A binder for this site on the HPt domain-containing protein from Devosiaceae faced a problem of mixed chemistry. Two loops and the helices beside them placed greasy side chains next to charged ones, among backbone groups that give up water only at a cost. The binder was a nanobody, and each design was compared with the best one so far, called the parent sequence. All structures were predicted, and all verdicts on binding were computed from them rather than measured.

Target sequence: MAVEPQVQLSQPSPQRPIDRVHLARQCLGDAHLEEEILRLFDTTIATYFDRLKLAESFDDLAANLHAIKGASVGVGAVSVAALARSMEAELRAGRPLRMEQVHDLGMAVEEVRGFIARFLAEAEG

Starting nanobody sequence: EVQLVESGGGLVQAGGSLRLSCVASGITNSNFMMAWYRQPPGNERDWVATIMGGKPYNADSVKGRFTVSRDNAKNTLYLQMNSLEPEDTATYYCWDQKTMIWGQGTLVTVSS

Modelled complex:
């Protein structure tokens, strides 16, 4: 009988739209509270992203990025938070946002919103 | 419909000066953020300077030599370039953050 060595495969799972462990900790395991926070985040993130696209000044752009970052950290939307942080840093240095950055942020927001929609639909069923 | 048209480029000797203009049309009633970029031959487009909220920002490589300004009445962005060096040779582009539109560019050649 041969003993197989344990295969060490890197199993990256860093790309979850929302860190569920983080969210559960903030909600003390209360599933209804998790649902309500995600519902609020869905509305909030859509509002701030729309305002970002319509911003007419640096102050508006920076304020919306800051809000996106803070809300995303709060619910564990790590990818959205990271993109917003990077974009905020560009603005603080006086550099305009690139089209690719805004597009990438939008894709990340839609990915999280899709996850939330499925999560809430399953919770209702 | 937003259009950005750059002008003022040309050939200048090292140590010389040029003033670039970017006329923006179709942008109304906004306090927009605008910037200058440049693309040296064979290289990628690099940020040069931004004006937002009346405050100028400059890349380290041009700080003290270039001055960005804006005339809101004429919807015109300016770049005053002094003490030009051969490495400043590039096509200079205007950028509008609100619409994310580039101008066509104006070529600056600085001879040694």
């Amino acid at each position: 009988m041969a003993v197989e060595p344990q295969v060490q495969l890197s199993q990256p799972s860093p790309q979850r739209p929302i860190d569920r462990v983080h969210l559960a900790r903030q909600c003390l395991g209360d599933a209804h509270l998790e649902e309500e926070i995600l519902r609020l985040f869905d509305t909030t993130i859509a509002t701030y992203f729309d305002r970002l696209k319509l911003a007419e000044s640096f102050d508006d752009l920076a304020a919306n990025l800051h809000a996106i970052k803070g809300a995303s950290v709060g619910v564990g939307a790590v990818s959205v938070a990271a993109l917003a942080r990077s974009m905020e840093a560009e603005l603080r240095a006086g550099r305009p946002l690139r089209m690719e950055q805004v597009h990438d942020l939008g894709m990340a927001v839609e990915e999280v919103r899709g996850f939330i929609a499925r999560f809430l639909a399953e919770a209702e069923g | 419909e937003v259009q950005l048209v750059e002008s003022g480029g040309g050939l200048v000797q090292a140590g010389g000066s040029l003033r670039l203009s970017c006329v923006a049309s179709g942008i109304t009633n906004s306090n927009f953020m605008m910037a200058w970029y440049r693309q040296p031959p064979g290289n990628e487009r690099d940020w040069v300077a931004t004006i937002m909220g009346g405050k100028p920002y400059n890349a380290d490589s041009v700080k003290g030599r270039f001055t960005v300004s804006r005339d809101n009445a004429k919807n015109t962005l300016y770049l005053q370039m002094n003490s030009l060096e051969p490495e400043d040779t590039a096509t200079y582009y205007c950028w509008d953050q609100k619409t994310m539109i580039w101008g066509q560019g104006t070529l600056v050649t600085v001879s040694s």

Numbering ran sequentially along each chain, not by an antibody scheme. Residues below belong to the nanobody unless assigned to the target.

The first design was Trp95→Val + Lys98→Tyr, both in CDR3. Trp95 had rested on target Pro96, and Lys98 had formed a salt bridge with target Glu56. The pair was expected to weaken binding greatly, and no reliable pose emerged. Giving up a broad aromatic surface and a charge pair together may have been too costly.

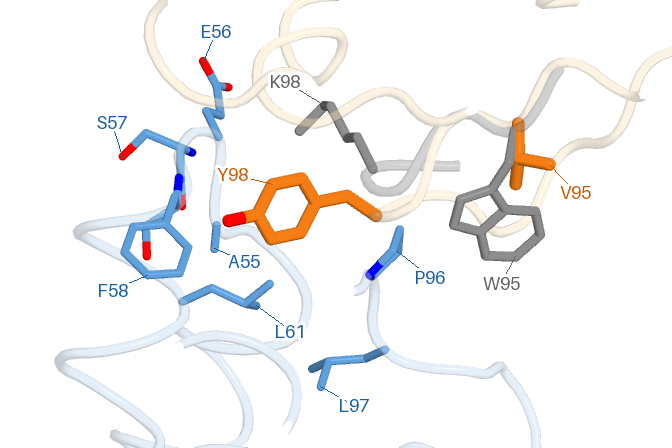
Lys98→Tyr + Trp95→Val overlaid on the parent pose near target Glu56 and Pro96, with old side chains gray, new ones orange and target residues blue. Only one of the repeated predictions is pictured each time, with dashes for its possible hydrogen bonds; the description keeps to bonds found in a majority of the models.

Next came Phe32→Ala + Thr50→Gly + Gln97→Asp. Phe32 in CDR1 had only grazed target Glu56, while Thr50 in CDR2 had hydrogen-bonded to the backbone of target Gly94. Gln97 had lain against target Pro96 and Leu97, bonding to the latter's backbone. All told, this variant was predicted to bind far more weakly. It could not be placed with confidence, perhaps because two backbone anchors had been disturbed at once.

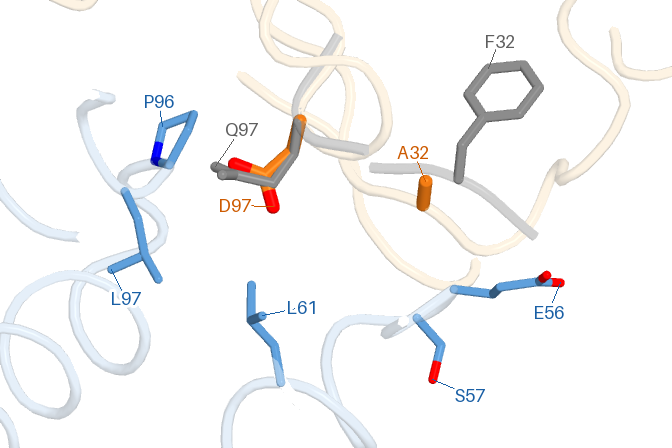
Gln97→Asp + Phe32→Ala overlaid on the parent pose near target Glu56, Pro96 and Leu97.

Asn29→Asp + Gln97→Ser changed a CDR1 residue that had brushed target Glu56, along with the glutamine anchored on target Leu97. This seemed to hurt predicted binding badly, and again the pose was uncertain. Serine was probably too short to stand in for glutamine, and aspartate may have repelled the target's glutamate.

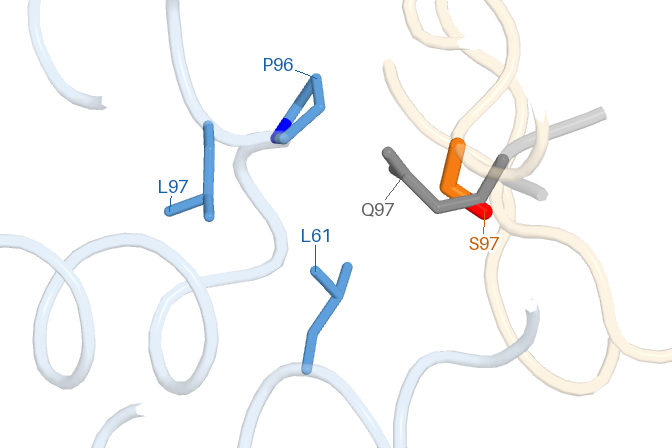
Gln97→Ser near target Leu61, Pro96 and Leu97.

Thr50→Asn + Met52→Phe altered the CDR2 residues that had touched target Gly94 and Phe58, respectively. With both mutations, the binder's affinity was predicted to fall steeply. No trustworthy pose showed why, although a rigid ring may have fitted poorly where methionine could bend.

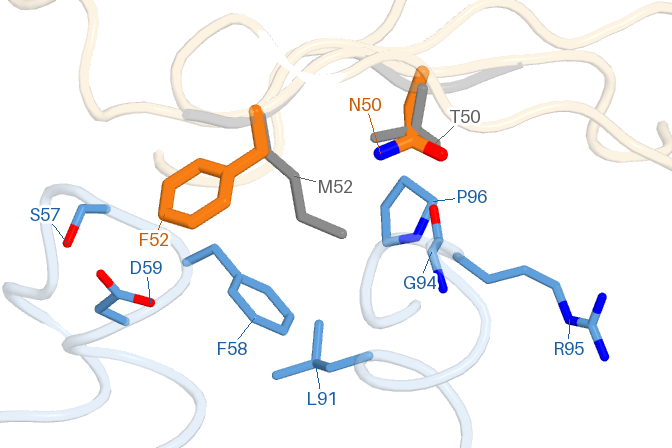
Met52→Phe + Thr50→Asn overlaid on the parent pose near target Phe58 and Gly94.

Phe32→Ala + Met52→Ser shrank one side chain at the edge of target Glu56 and another that had leaned on target Phe58. The combination was expected to improve binding greatly, and it became the parent sequence. Ser52 hydrogen-bonded to the backbone of target Phe58, while Ala32 still only skimmed target Glu56. That glutamate gained a hydrogen bond from Asn29 and a backbone-to-backbone bond with Met33. Removing bulk apparently let the target loop settle closer, though neither mutation could be credited alone.

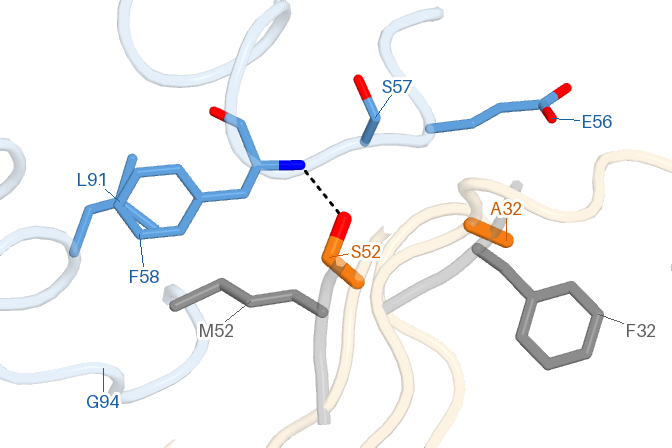
Met52→Ser + Phe32→Ala near target Glu56, Ser57 and Phe58.

Met34→Leu + Pro56→Lys + Asn58→Tyr involved one CDR1 and two CDR2 residues, none in steady contact with the target. Overall, the variant was predicted to bind more strongly, and all three mutations were carried forward. The new side chains made no lasting contact either, but Lys55 now lay against target Phe58 and formed a salt bridge with target Asp59. The effect was presumably indirect, perhaps because replacing the neighboring proline let CDR2 adjust.

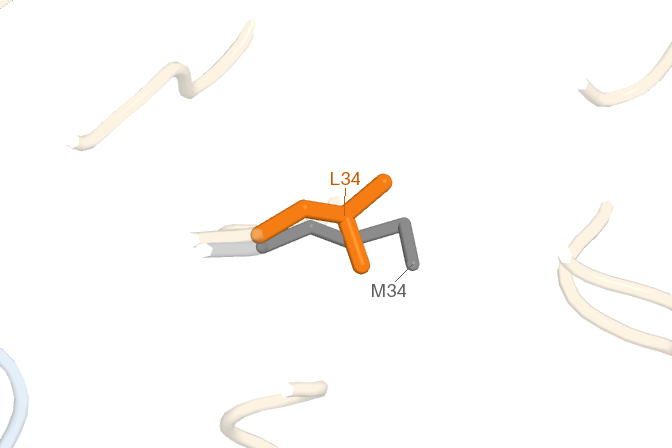
Met34→Leu, with no target residue close enough to be drawn.

In Asn29→Tyr + Met100→Leu, the asparagine had been bonded to target Glu56, and the CDR3 methionine had covered target Met99 and Val102. These mutations appeared to hurt predicted binding. Tyr29 had no steady partner, and Leu100 reached only target Met99. Despite some new packing elsewhere, Met33 lost its backbone bond and its contacts with target Leu91 and Pro96. Short, polar asparagine and long, flexible methionine seemed the better fits.

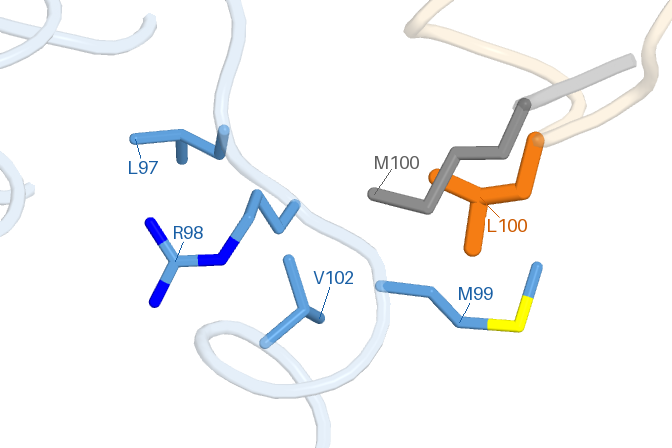
Met100→Leu near target Met99 and Val102.

Ala32→Arg + Met33→Ser + Ser52→Tyr followed. Ala32 had hardly met target Glu56, and Ser52 had bonded to the backbone of target Phe58. Met33 had spanned target Ser57, Phe58, Leu91 and Pro96, besides its backbone bond to target Glu56. Carrying all three, the binder was predicted to lose much of its affinity. Arg32 only grazed the glutamate, and Ser33 kept only target Phe58. Tyr52 traded the backbone bond for one to target Asp59, while Lys55 and Tyr57 came off target Phe58. The new bond probably could not repay the lost hydrophobic packing.

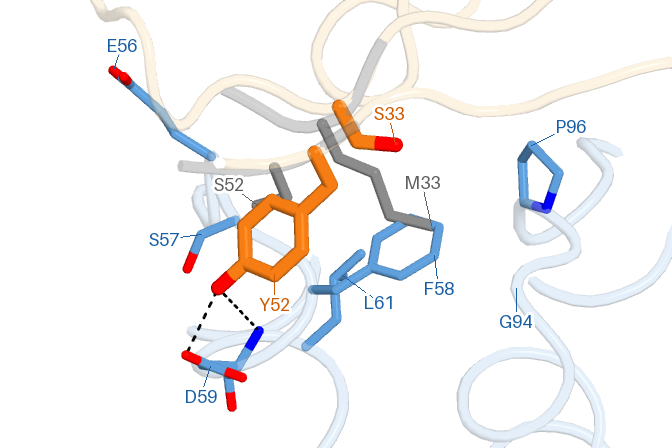
Met33→Ser + Ser52→Tyr near target Phe58, Asp59 and Pro96.

Thr50→Asn + Lys98→His replaced the threonine bonded to target Gly94 and the lysine paired with target Glu56. This was expected to weaken binding sharply. Asn50 preserved the backbone bond and added contact with target Pro96, whereas His98 bonded to the backbone of target Ala55 instead of forming a salt bridge. Asn29 and Met33 also lost their bonds to target Glu56. A shorter, mostly neutral histidine may have failed to hold the acidic loop in place.

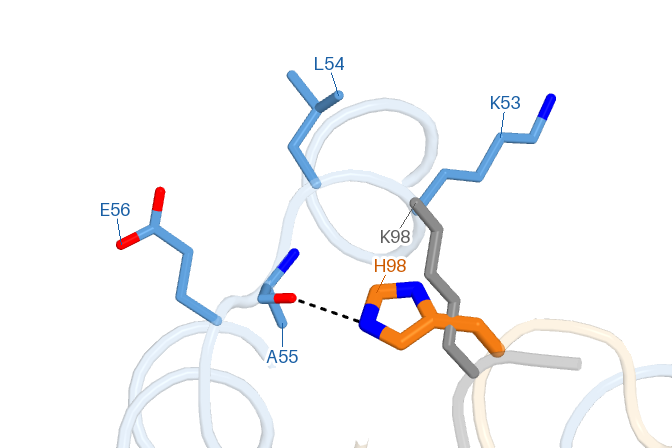
Lys98→His near target Ala55 and Glu56.

Ser30→Pro + Ala32→Arg changed two CDR1 residues, the first without a steady contact and the second just within reach of target Glu56. On balance, this variant was predicted to bind more strongly, and it became the parent sequence. Arg32 now lay along the glutamate and formed a salt bridge, which it had not done alongside Ser33 and Tyr52. Pro30 stayed out of steady contact but may have stiffened the loop, so either mutation could have contributed.

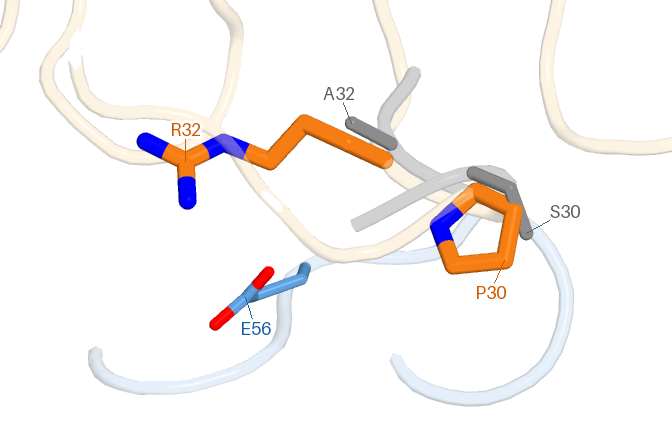
Ala32→Arg + Ser30→Pro near target Glu56.

Asn29→His + Gln97→Leu replaced two amides. Asn29 had bonded to target Glu56, and Gln97 had nestled among target Leu61, Pro96 and Leu97 while bonding to the last one's backbone. The change seemed very harmful to predicted binding, leaving no dependable pose. Leucine might have suited those greasy neighbors, but its side chain could not supply the hydrogen bond.

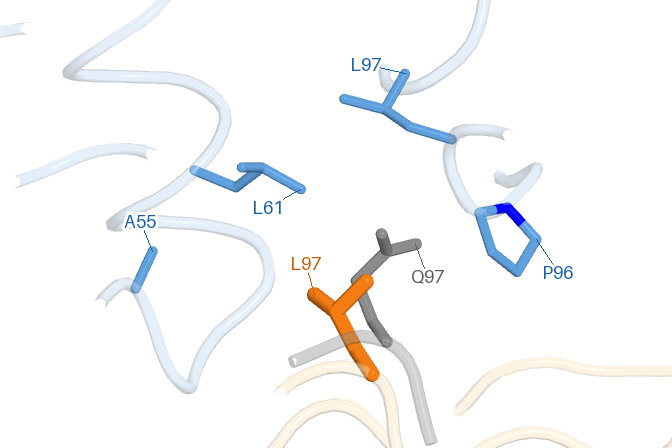
Gln97→Leu near target Leu61, Pro96 and Leu97.

Arg32→Lys + Tyr57→Arg altered the new salt bridge to target Glu56 and a CDR2 ring that had covered target Phe58 and Gly94. With this pair, affinity was predicted to drop sharply. Lys32 scarcely reached the glutamate despite keeping the charge. Arg57 stayed on target Gly94 and bonded to the backbone of target Arg92, but left target Phe58. The lost aromatic packing was a plausible cost.

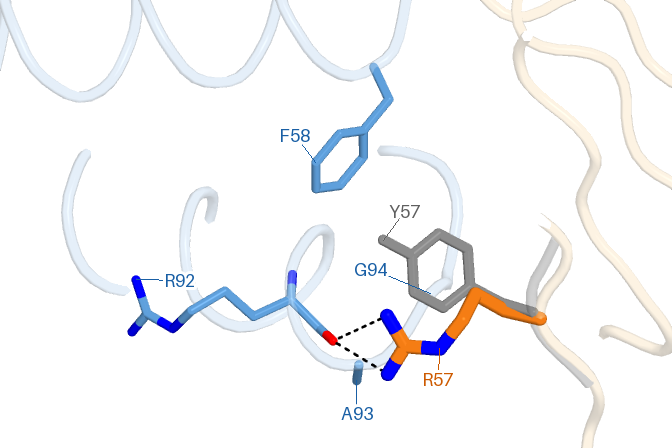
Tyr57→Arg near target Phe58, Arg92 and Gly94.

Asn31→Trp + Gln97→Phe put rings at a CDR1 position that had skirted target Glu56, Ser57 and Phe58, and at the glutamine bonded to target Leu97. The mutations were expected to weaken binding severely. No convincing pose was found, and crowding or the missing hydrogen bond could have been responsible.

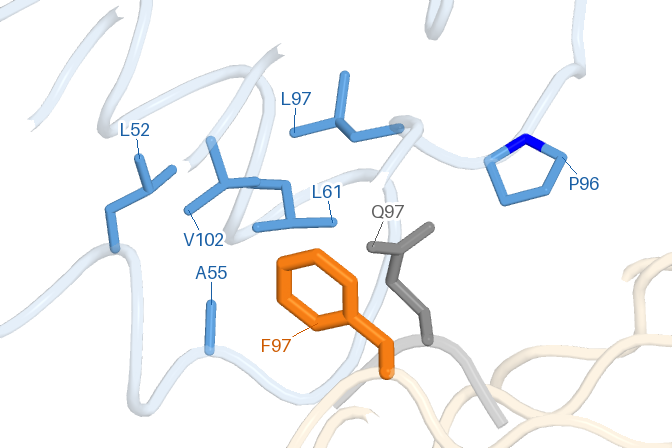
Gln97→Phe near target Leu61, Pro96 and Leu97.

Arg32→Thr + Ser52→Asp + Met100→Tyr changed the partners of target Glu56, of target Phe58, and of target Met99 and Val102, respectively. Taken together, they gave a variant predicted to bind more weakly. Thr32 made no steady contact, although Asp52 kept the backbone bond to target Phe58. Tyr100 exchanged target Val102 for target Arg98, and Met33 lost its backbone bond and its contact with target Leu91. Several small losses probably added up.

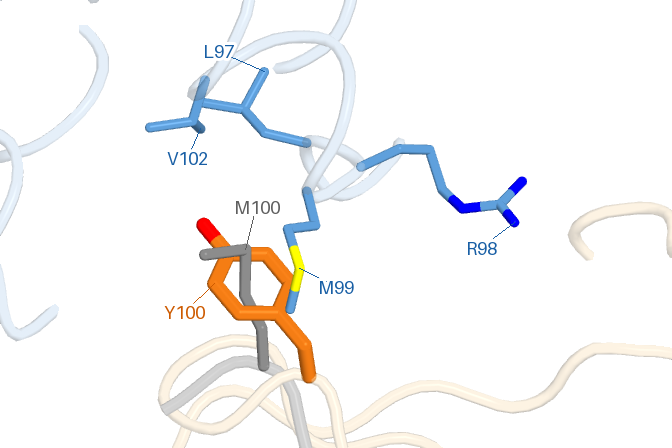
Met100→Tyr near target Arg98, Met99 and Val102.

Arg32→Asp + Ser52→His reversed the charge facing target Glu56 and enlarged the residue bonded to the backbone of target Phe58. This appeared to damage predicted binding heavily. Asp32 made only glancing contact, His52 touched the phenylalanine without a hydrogen bond, and both Asn29 and Met33 lost their bonds to the glutamate. Charge repulsion and added bulk may each have displaced the target loop.

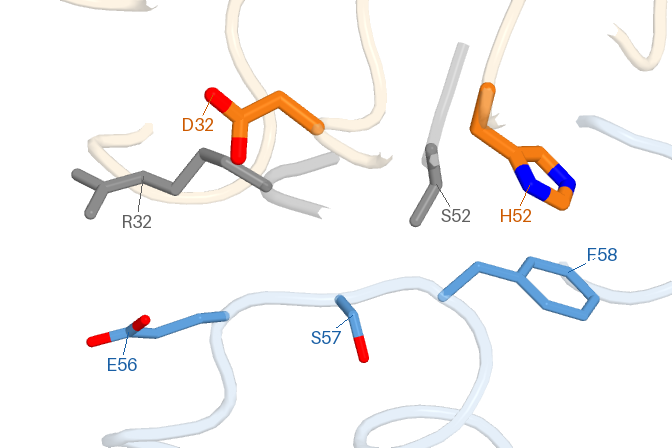
Ser52→His + Arg32→Asp near target Glu56, Ser57 and Phe58.

Arg32→Ala + Gly54→Asp + Tyr57→Phe changed the arginine paired with target Glu56, a CDR2 glycine with no steady contact, and the ring over target Phe58 and Gly94. With these mutations, affinity was predicted to hold roughly steady, and the parent sequence was retained. Phe57 kept both contacts, suggesting that the ring mattered more than its hydroxyl. Asp54 found no steady partner, and Ala32 gave up the salt bridge. That bridge was apparently dispensable here, unless the other mutations made up for it.

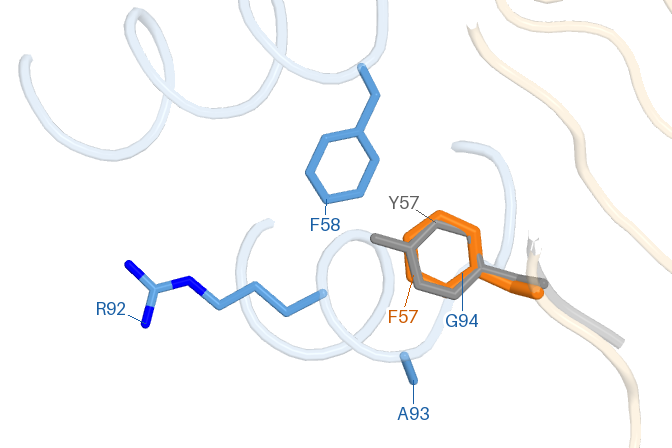
Tyr57→Phe near target Phe58 and Gly94.

The best design therefore carried Ser30→Pro + Phe32→Arg + Met34→Leu + Met52→Ser + Pro56→Lys + Asn58→Tyr. Its interface was modelled with confidence, and it was predicted to bind far better than the starting nanobody.

Final sequence: EVQLVESGGGLVQAGGSLRLSCVASGITNPNRMLAWYRQPPGNERDWVATISGGKKYYADSVKGRFTVSRDNAKNTLYLQMNSLEPEDTATYYCWDQKTMIWGQGTLVTVSS

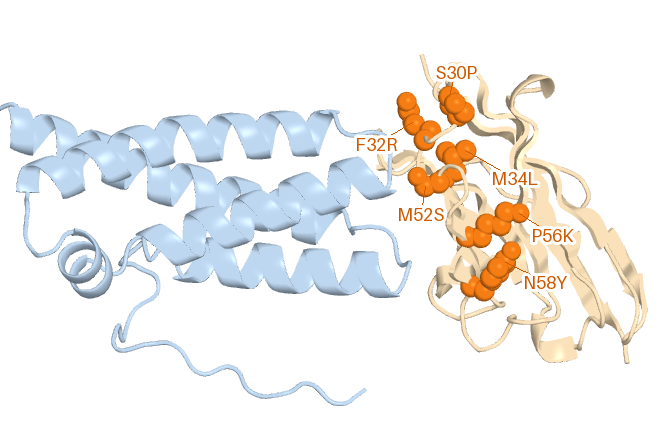
The whole final complex, with the target pale blue, the binder pale orange and the side chains that differ from the start as orange spheres.

The predictions favored a binder that held both target loops through backbone hydrogen bonds supported by hydrophobic packing. On one loop, target Pro96 lay against Tyr37, Trp47 and Trp95, while Thr50 and Gln97 bonded to the backbones of target Gly94 and Leu97. Every design that replaced Gln97 lost a reliable pose, though each also carried other mutations. At the other loop, target Glu56 was best met by Asn29, the Met33 backbone and a positive Lys98, with Arg32 a compatible but seemingly optional addition. The adjoining target Phe58 suited a small hydrogen-bonding residue at binder position 52 and an aromatic ring at 57, with Lys55 reaching target Asp59. Long, flexible methionines were preferred at binder position 33, between target Phe58, Leu91 and Pro96, and at 100, over target Met99 and Val102. The predictions argued against rings at binder positions 29 and 52, acidic residues facing target Glu56, and new polar contacts bought at the expense of this network.